Q: The target is an H-type lectin domain-containing protein from Streptomyces, possibly just one domain of it: MSFIQTGKIDLRSDDPIETSGGNTSTFTRVTFPSPFPPGSNVVVFPLTQTFNGPETPGIRVHDVTNTGFLIRLNEVYAGAAKSDGKHTTETIGWLAATV

The starting minibinder is: SKELTPEQRALVRKLIKRLERLKKAFGKHNEEAKQLIEAYKQQFLQSLRYSEDPEQVIASFKDQIKVLEAVAKAQGYEVESS

Backbone model:
Amino acid sequence: MSFIQTGKIDLRSDDPIETSGGNTSTFTRVTFPSPFPPGSNVVVFPLTQTFNGPETPGIRVHDVTNTGFLIRLNEVYAGAAKSDGKHTTETIGWLAATV
Amino acid sequence: SKELTPEQRALVRKLIKRLERLKKAFGKHNEEAKQLIEAYKQQFLQSLRYSEDPEQVIASFKDQIKVLEAVAKAQGYEVESS
């Protein structure tokens, strides 16, 4: 049985590049419209769907469960230089699926 | 941007073909998934156009395409083979 969900979320970053594991204070939670069955092995593919900032922002996904995931923009580079982590609002599409 | 070698151009063409086959396979079941894969293809092309490190861009996108292919297989989607 196929089980895929999709969605969109507008995200920006006003925070520095995330370099520490475990601290999710700057992440946004996405809750799936319908939870996948408990125990499902879920993968998530986020994609930037707009070009509002000058660079394609990095995206960090964390804590993927059957009910949702955490996400933030985490722009590492601005051209050849390290980014300050800030990025204007982009629309991020996402696809979630069981494997 | 950096000019692609002939080998890199051939690899990019193969990756685009894989994305088109994935787009078709996912699109038979989920129109939104088709649209997301099309957006991903456009992001790949844009990243290549403006990248100072096309080798890293190609490697990263190749890995993500492999994961999408694994998802299609797990979902039972028929993906056209080359």

A: Everything said here about structures and binding comes from computed predictions, not measurements.

Q: The first round changes the binder's Tyr77 to Ala. This loop tyrosine rests against the target's Ile4. Is binding lost?

A: Yes, predicted binding declines, and the variant cannot be placed reliably on the target. Alanine's methyl group is probably too small to cover Ile4 as the ring does. The starting sequence remains the working design.

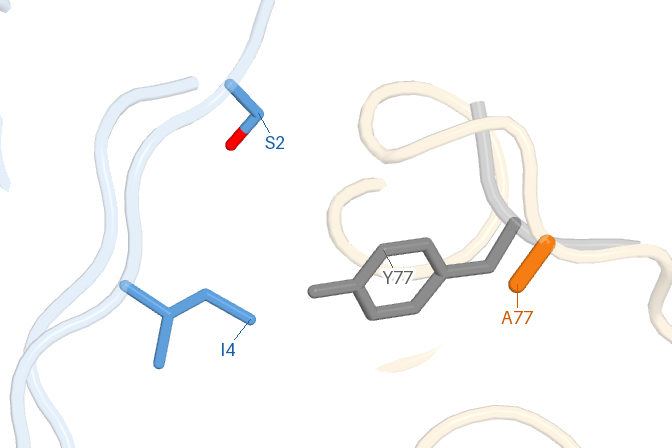
Tyr77 to Ala near the target's Ser2 and Ile4, with the old side chain gray, the new one orange and target residues blue. Here and below, any dashes link polar atoms that lie close in one sampled model; only those that persist from model to model count as bonds in the text.

Q: I only have budget for variants that improve binding. Does Tyr40 to Phe qualify? The tyrosine, in the binder's second helix, lies against the target's Leu47.

A: It doesn't; predicted binding is about flat. Phenylalanine meets Leu47 too, suggesting that the ring makes this contact and the hydroxyl adds little. Tyr40 stays.

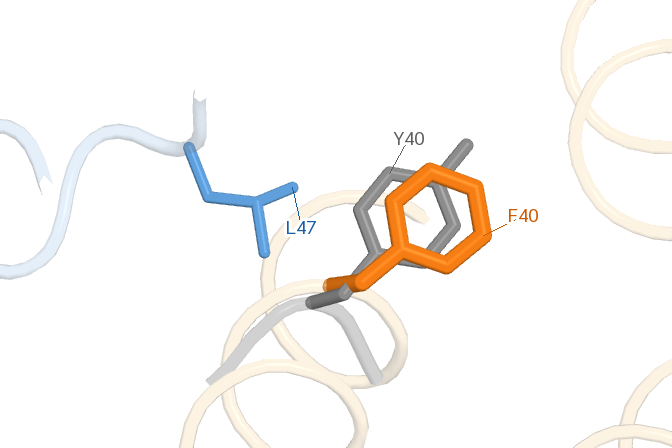
Tyr40 to Phe beside the target's Leu47.

Q: Suppose Phe26 to Leu, Gln46 to Asp, Leu68 to Phe and Gln75 to Glu are introduced together. In the first helix, Phe26 covers the target's Ile4 and Leu95; in the second, Gln46 grazes its Phe51. In the third, Leu68 meets the target's Phe45, while Gln75 touches its Ser2 and Ile4 and hydrogen-bonds to Thr98 and the backbone of Phe3 and Thr98. What happens?

A: Binding would probably weaken, and no dependable complex emerges. Glutamate lacks glutamine's hydrogen-bond donor, which could matter, but the changes cannot be judged separately. None is kept.

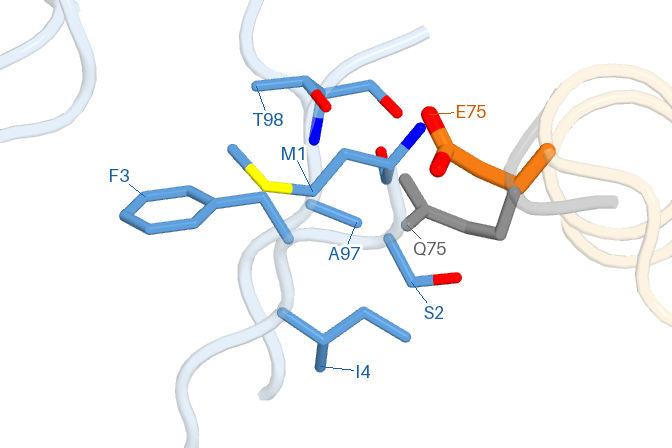
Gln75 to Glu, laid onto the earlier pose, near the target's Ser2, Phe3, Ile4 and Thr98.

Q: Next come Gln64 to Phe, Leu68 to Ser, Val71 to Leu and Ala74 to Leu, all in the third helix. Gln64 brushes the target's Phe45, and Leu68 sits against it. Val71 lightly touches the target's Val43, Phe45, Ala97 and Val99, and Ala74 meets Val99. Is binding lost?

A: Yes, it is predicted to fall, with no trustworthy placement. Serine gives up a hydrophobic contact and the larger residues may crowd the surface, though the cause isn't isolated. The set is dropped.

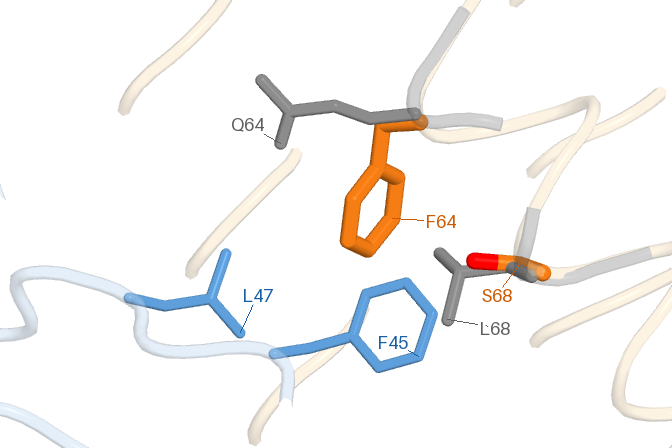
Gln64 to Phe and Leu68 to Ser, laid onto the earlier pose, beside the target's Phe45 and Leu47.

Q: Does Ser60 to Arg with Ala70 to Arg earn a place in my budget? Both positions are in the third helix, and neither touches the target consistently.

A: It does; predicted binding goes up. Arg70 just reaches the target's Asn41 and Val99, while Arg60 makes no lasting contact. So light a touch hardly explains the gain, and neither change can take the credit alone. Both enter the working design.

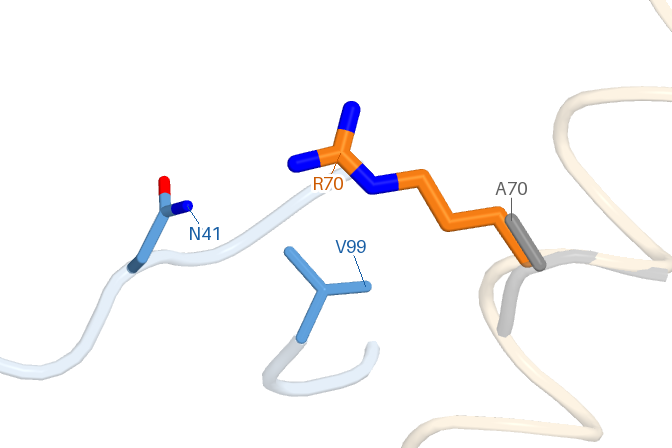
Ala70 to Arg near the target's Asn41 and Val99.

Q: Suppose Gln75 to Lys is introduced. The glutamine now lies against the target's Phe3 and Ile4, still hydrogen-bonding to Thr98 and the backbone of Phe3 and Thr98. What happens to binding?

A: It would probably weaken sharply, and the binder's position becomes uncertain. Glutamine's neutral amide both donates and accepts hydrogen bonds. Lysine is charged and only donates, so it likely cannot satisfy the same partners. Gln75 stays.

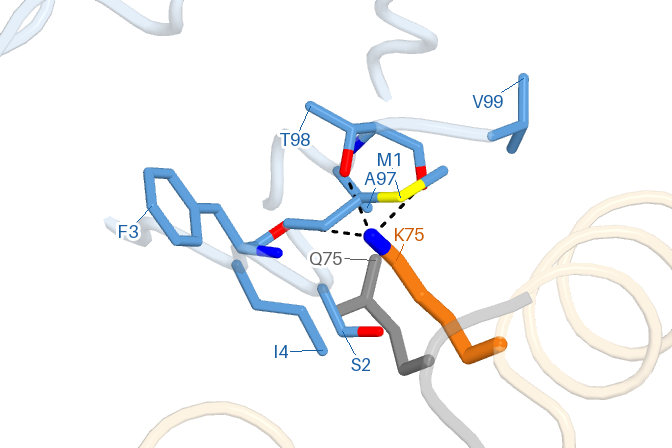
Gln75 to Lys among target residues including Phe3, Ile4 and Thr98.

Q: Is binding lost with Tyr77 to Ser, at the loop position touching the target's Ile4?

A: Yes, modelled binding declines, without a convincing bound arrangement. Serine offers a hydroxyl but no ring. Together with the alanine result, this suggests that Ile4 needs a sizeable nonpolar partner. The change is discarded.

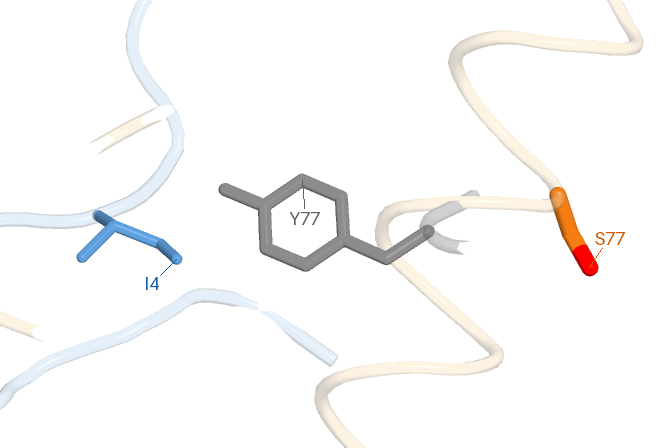
Tyr77 to Ser, laid onto the earlier pose, beside the target's Ile4.

Q: In the second helix, Leu36 touches the target's Thr6, Leu47, Gln49, Gly93 and Leu95. Does Leu36 to Thr qualify as an improvement?

A: It doesn't; predicted binding is roughly level. Threonine retains only the Leu47 contact, and the contacts don't explain why giving up the rest costs so little. Leu36 stays.

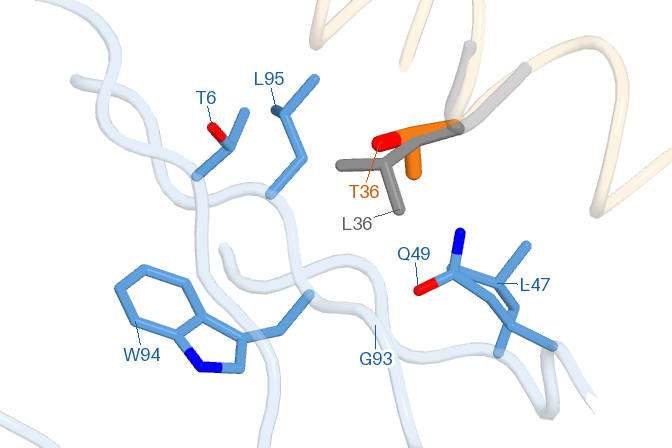
Leu36 to Thr among target residues including Thr6, Leu47, Gln49 and Leu95.

Q: Suppose Tyr77 to Phe is introduced, again opposite the target's Ile4. What happens?

A: Binding would likely improve. Phenylalanine keeps the Ile4 contact and lacks only the hydroxyl. A plausible reading of all the variants here is that the ring is useful, while a polar tip is a burden beside a hydrophobic side chain. Phe77 joins the working design.

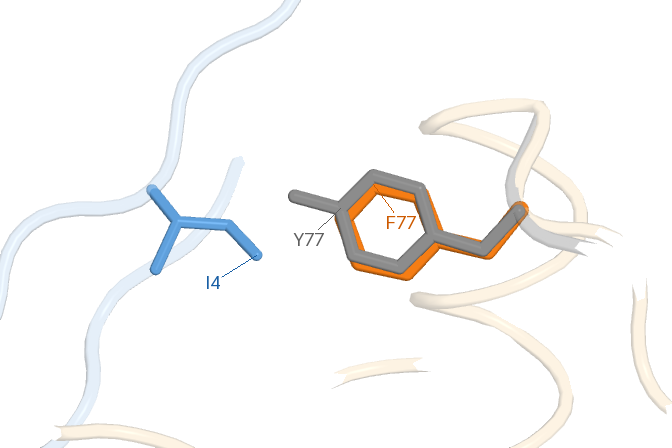
Tyr77 to Phe beside the target's Ile4.

Q: Is binding lost with Asn30 to Thr plus Ala74 to Ile? Asn30, in a binder loop, skims the target's Ile4 and Thr6, and Ala74 rests on its Val99.

A: Yes, predicted binding drops steeply, and no reliable complex forms. Position 74 may have little room, which would also fit the earlier leucine variant, but the loop change could equally be responsible. Neither is kept.

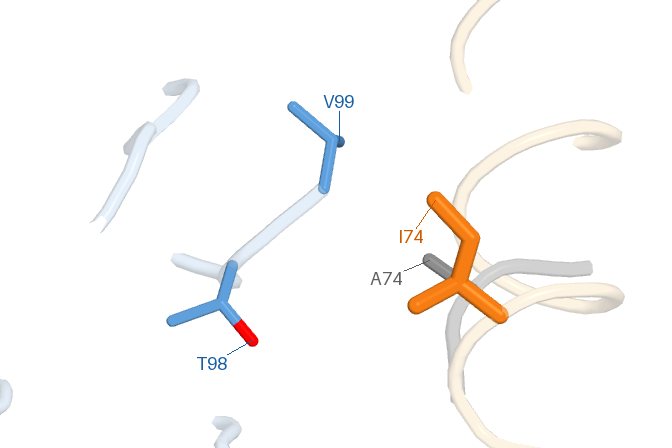
Ala74 to Ile near the target's Thr98 and Val99.

Q: Should I budget for Asn30 to Arg, Glu32 to Tyr, Ala39 to Arg and Gln43 to Asp together? Asn30 skims the target's Ile4 and Thr6. In the second helix, Glu32 meets the target's Thr6, Ala39 grazes its Leu47, and Gln43 touches its Thr56 and hydrogen-bonds to its Thr48 backbone.

A: No; predicted binding goes far down, leaving the placement unresolved. Added bulk may crowd the target, and the shorter aspartate may lose the backbone hydrogen bond, but these effects can't be separated. The working design is unchanged.

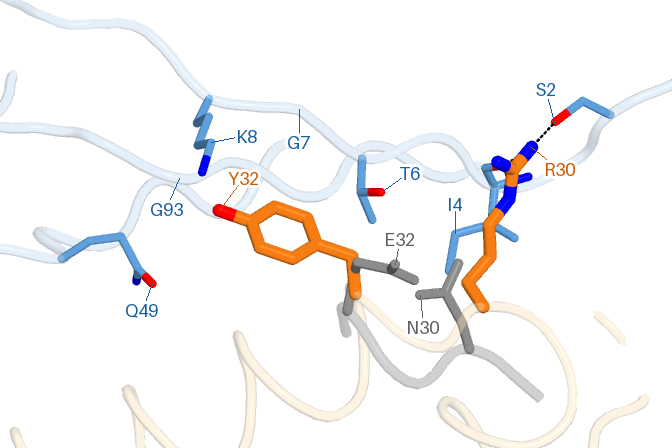
Glu32 to Tyr and Asn30 to Arg near target residues including Ile4, Thr6 and Gln49.

Q: Suppose Leu36 to Ile is introduced alone, where leucine touches the target's Thr6, Leu47, Gln49, Gly93 and Leu95. What happens?

A: Binding would probably weaken. Isoleucine touches the target's Thr6, Trp94 and Leu95, and the binder's Val67 replaces Gln64 against the target's Phe45. Leaving Leu47 may matter, since both leucine and the tolerated threonine reach it. Leucine is retained.

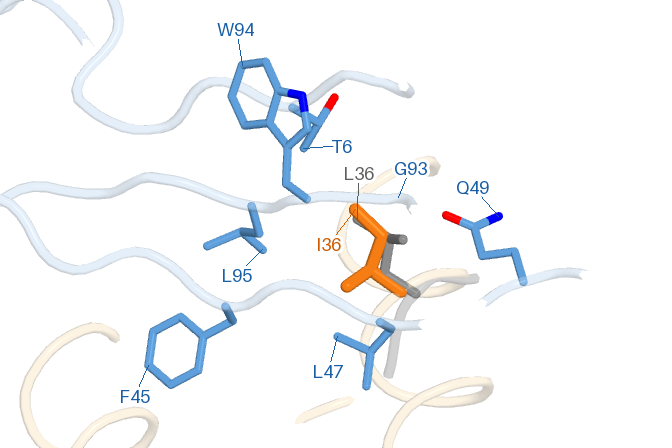
Leu36 to Ile among target residues including Thr6, Leu47, Trp94 and Leu95.

Q: Is binding lost when Leu36 to Ile comes with Lys24 to Val, Ile58 to Leu and Leu68 to Phe? Leu36 has those same contacts, and Leu68 meets the target's Phe45. Lys24 in the first helix and Ile58 in the third have no regular target partner.

A: Yes, computed binding declines. Ile36 touches the target's Thr6 and Leu95, Phe68 meets its Phe45, and Val24 and Leu58 make no steady contact. The binder's Ala39 and Gln43 settle against the target's Leu47, and Tyr40 gains a hydrogen bond to its Pro46 backbone, while Gln43 loses the one to Thr48. These additions apparently don't compensate for the losses, and nothing carries forward.

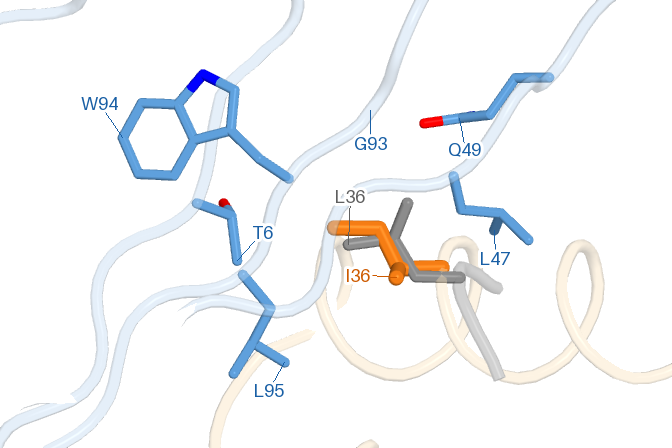
Leu36 to Ile near the target's Thr6, Leu47 and Leu95.

Q: Does Leu36 to Ile with Gln64 to Arg, Val67 to Leu and Leu68 to Phe qualify for my budget? Leu36 sits as before. Gln64 and Leu68 lie against the target's Phe45, while Val67, on the same helix, currently has no steady contact.

A: It qualifies; predicted binding goes up. Leu67 reaches the target's Val43 and Phe45, and the binder's Arg64, Phe68 and Val71 also meet Phe45. Ile36, Ala39 and Tyr40 make the same contacts as in the previous round, and Gln43 releases the target's Thr48 and Thr56.

Fuller coverage of Phe45 is a plausible explanation. Ile36 and Phe68 also appear in the previous, weaker variant, which points toward positions 64 and 67 without isolating either. All four changes enter the working design.

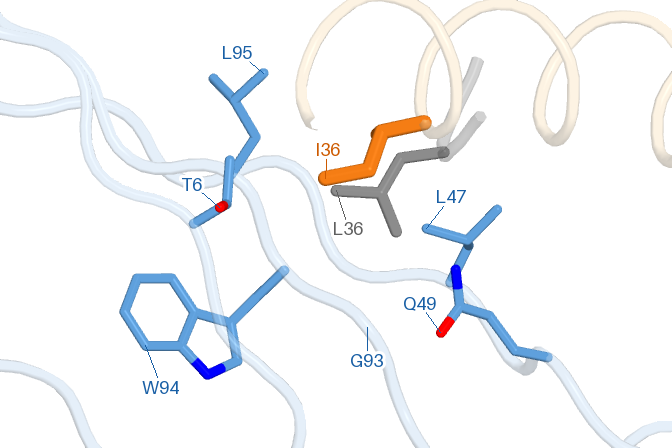
Leu36 to Ile with the target's Thr6, Leu47, Gln49 and Leu95.

Q: Suppose Asn30 to Phe and Gln75 to His are introduced. Asn30 brushes the target's Ile4 and Thr6, and Gln75 has its contacts with the target's Phe3 and Ile4 and hydrogen bonds to Phe3 and Thr98. What happens?

A: Binding would probably weaken greatly. His75 keeps those interactions except the hydrogen bond to the Phe3 backbone. Phe30 meets the target's Ile4, while the binder's Phe26 loses it. Either disturbance could be costly, and both changes are dropped.

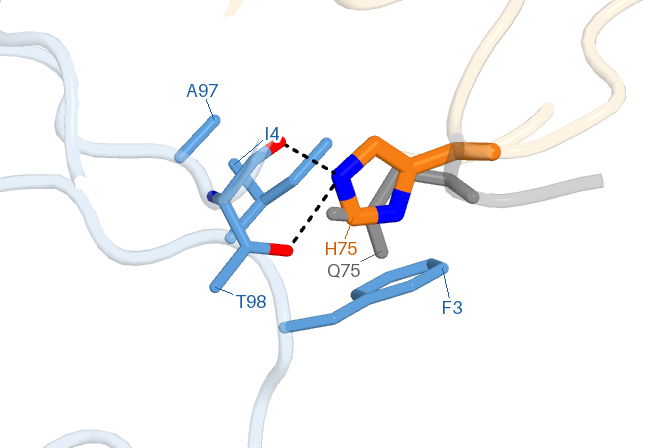
Gln75 to His near the target's Phe3, Ile4 and Thr98.

Q: Is binding lost with Phe68 to His and Gln75 to Glu? Phe68 lies against the target's Phe45, and Gln75 bridges its Phe3 and Thr98.

A: Yes, a large decline is predicted, with no credible bound arrangement. Histidine brings polarity to a hydrophobic patch, and charged glutamate cannot donate a hydrogen bond to a backbone carbonyl. Either or both may be responsible, and neither is adopted.

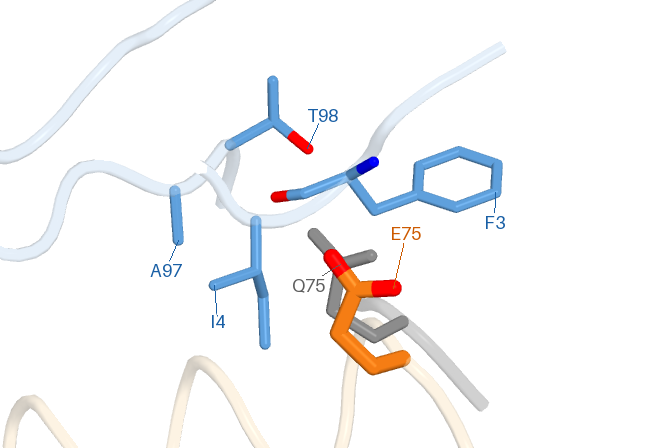
Gln75 to Glu beside the target's Phe3, Ile4, Ala97 and Thr98.

Q: The binder's Arg64 rests on the target's Phe45. Does Arg64 to Ile qualify for my budget?

A: It qualifies; predicted binding rises. Isoleucine keeps the Phe45 contact, and a compact, uncharged side chain probably suits that ring better than long, flexible arginine. Ile64 goes into the working design.

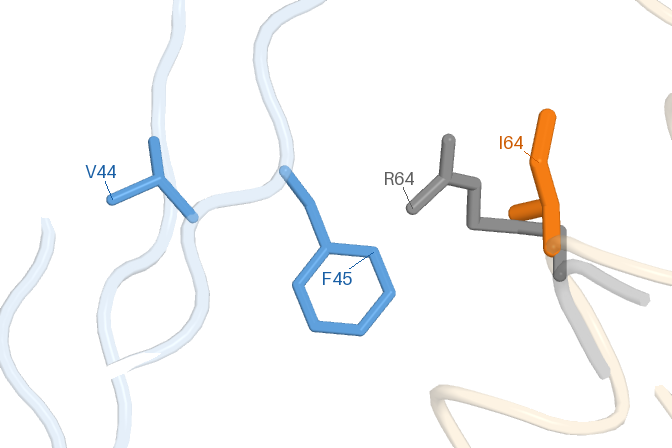
Arg64 to Ile near the target's Val44 and Phe45.

Q: Which design comes out best overall?

A: The one carrying Ile36, Arg60, Ile64, Leu67, Phe68, Arg70 and Phe77. It is predicted to bind far better than the start, with a confidently modelled interface: SKELTPEQRALVRKLIKRLERLKKAFGKHNEEAKQIIEAYKQQFLQSLRYSEDPEQVIARFKDIIKLFERVAKAQGFEVESS

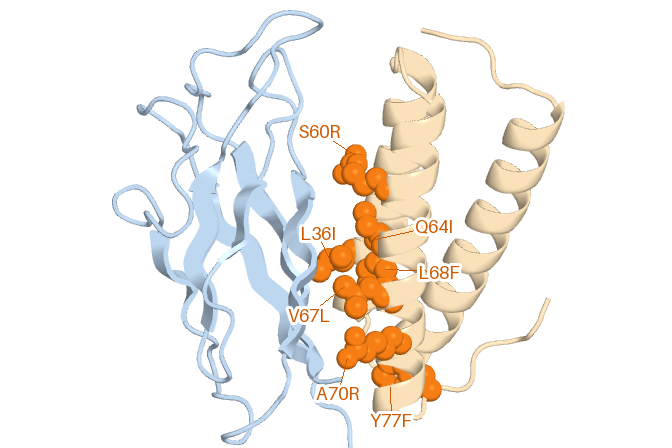
The whole final complex, with the target pale blue, the binder pale orange and side chains that differ from the start as orange spheres.

Q: What does this target want from a binder?

A: The predictions favor hydrophobic coverage of its exposed strands. The binder's Ile64, Leu67, Phe68, Val71 and Tyr40 surround the target's Phe45, and its Phe26 and Phe77 cover the target's Ile4. At 77, phenylalanine does best and small residues do poorly. At 64, isoleucine beats arginine.

They also favor a neutral amide at 75, where glutamine links the target's Phe3 and Thr98. Lysine alone is very costly, and every combination containing glutamate or histidine there fares worse.

The binder's Glu32 and Ile36 meet the target's Thr6, and Ala39 and Tyr40 its Leu47. Position 36 depends on context: threonine is tolerated, and isoleucine helps only as part of a larger set. Arg60 and Arg70 are favored as a pair, for unclear reasons.

On weaker evidence, drawn only from combined changes, the predictions favor keeping Ala74 small beside the target's Val99, leaving the binder's Asn30 alone, and avoiding polar residues at 68.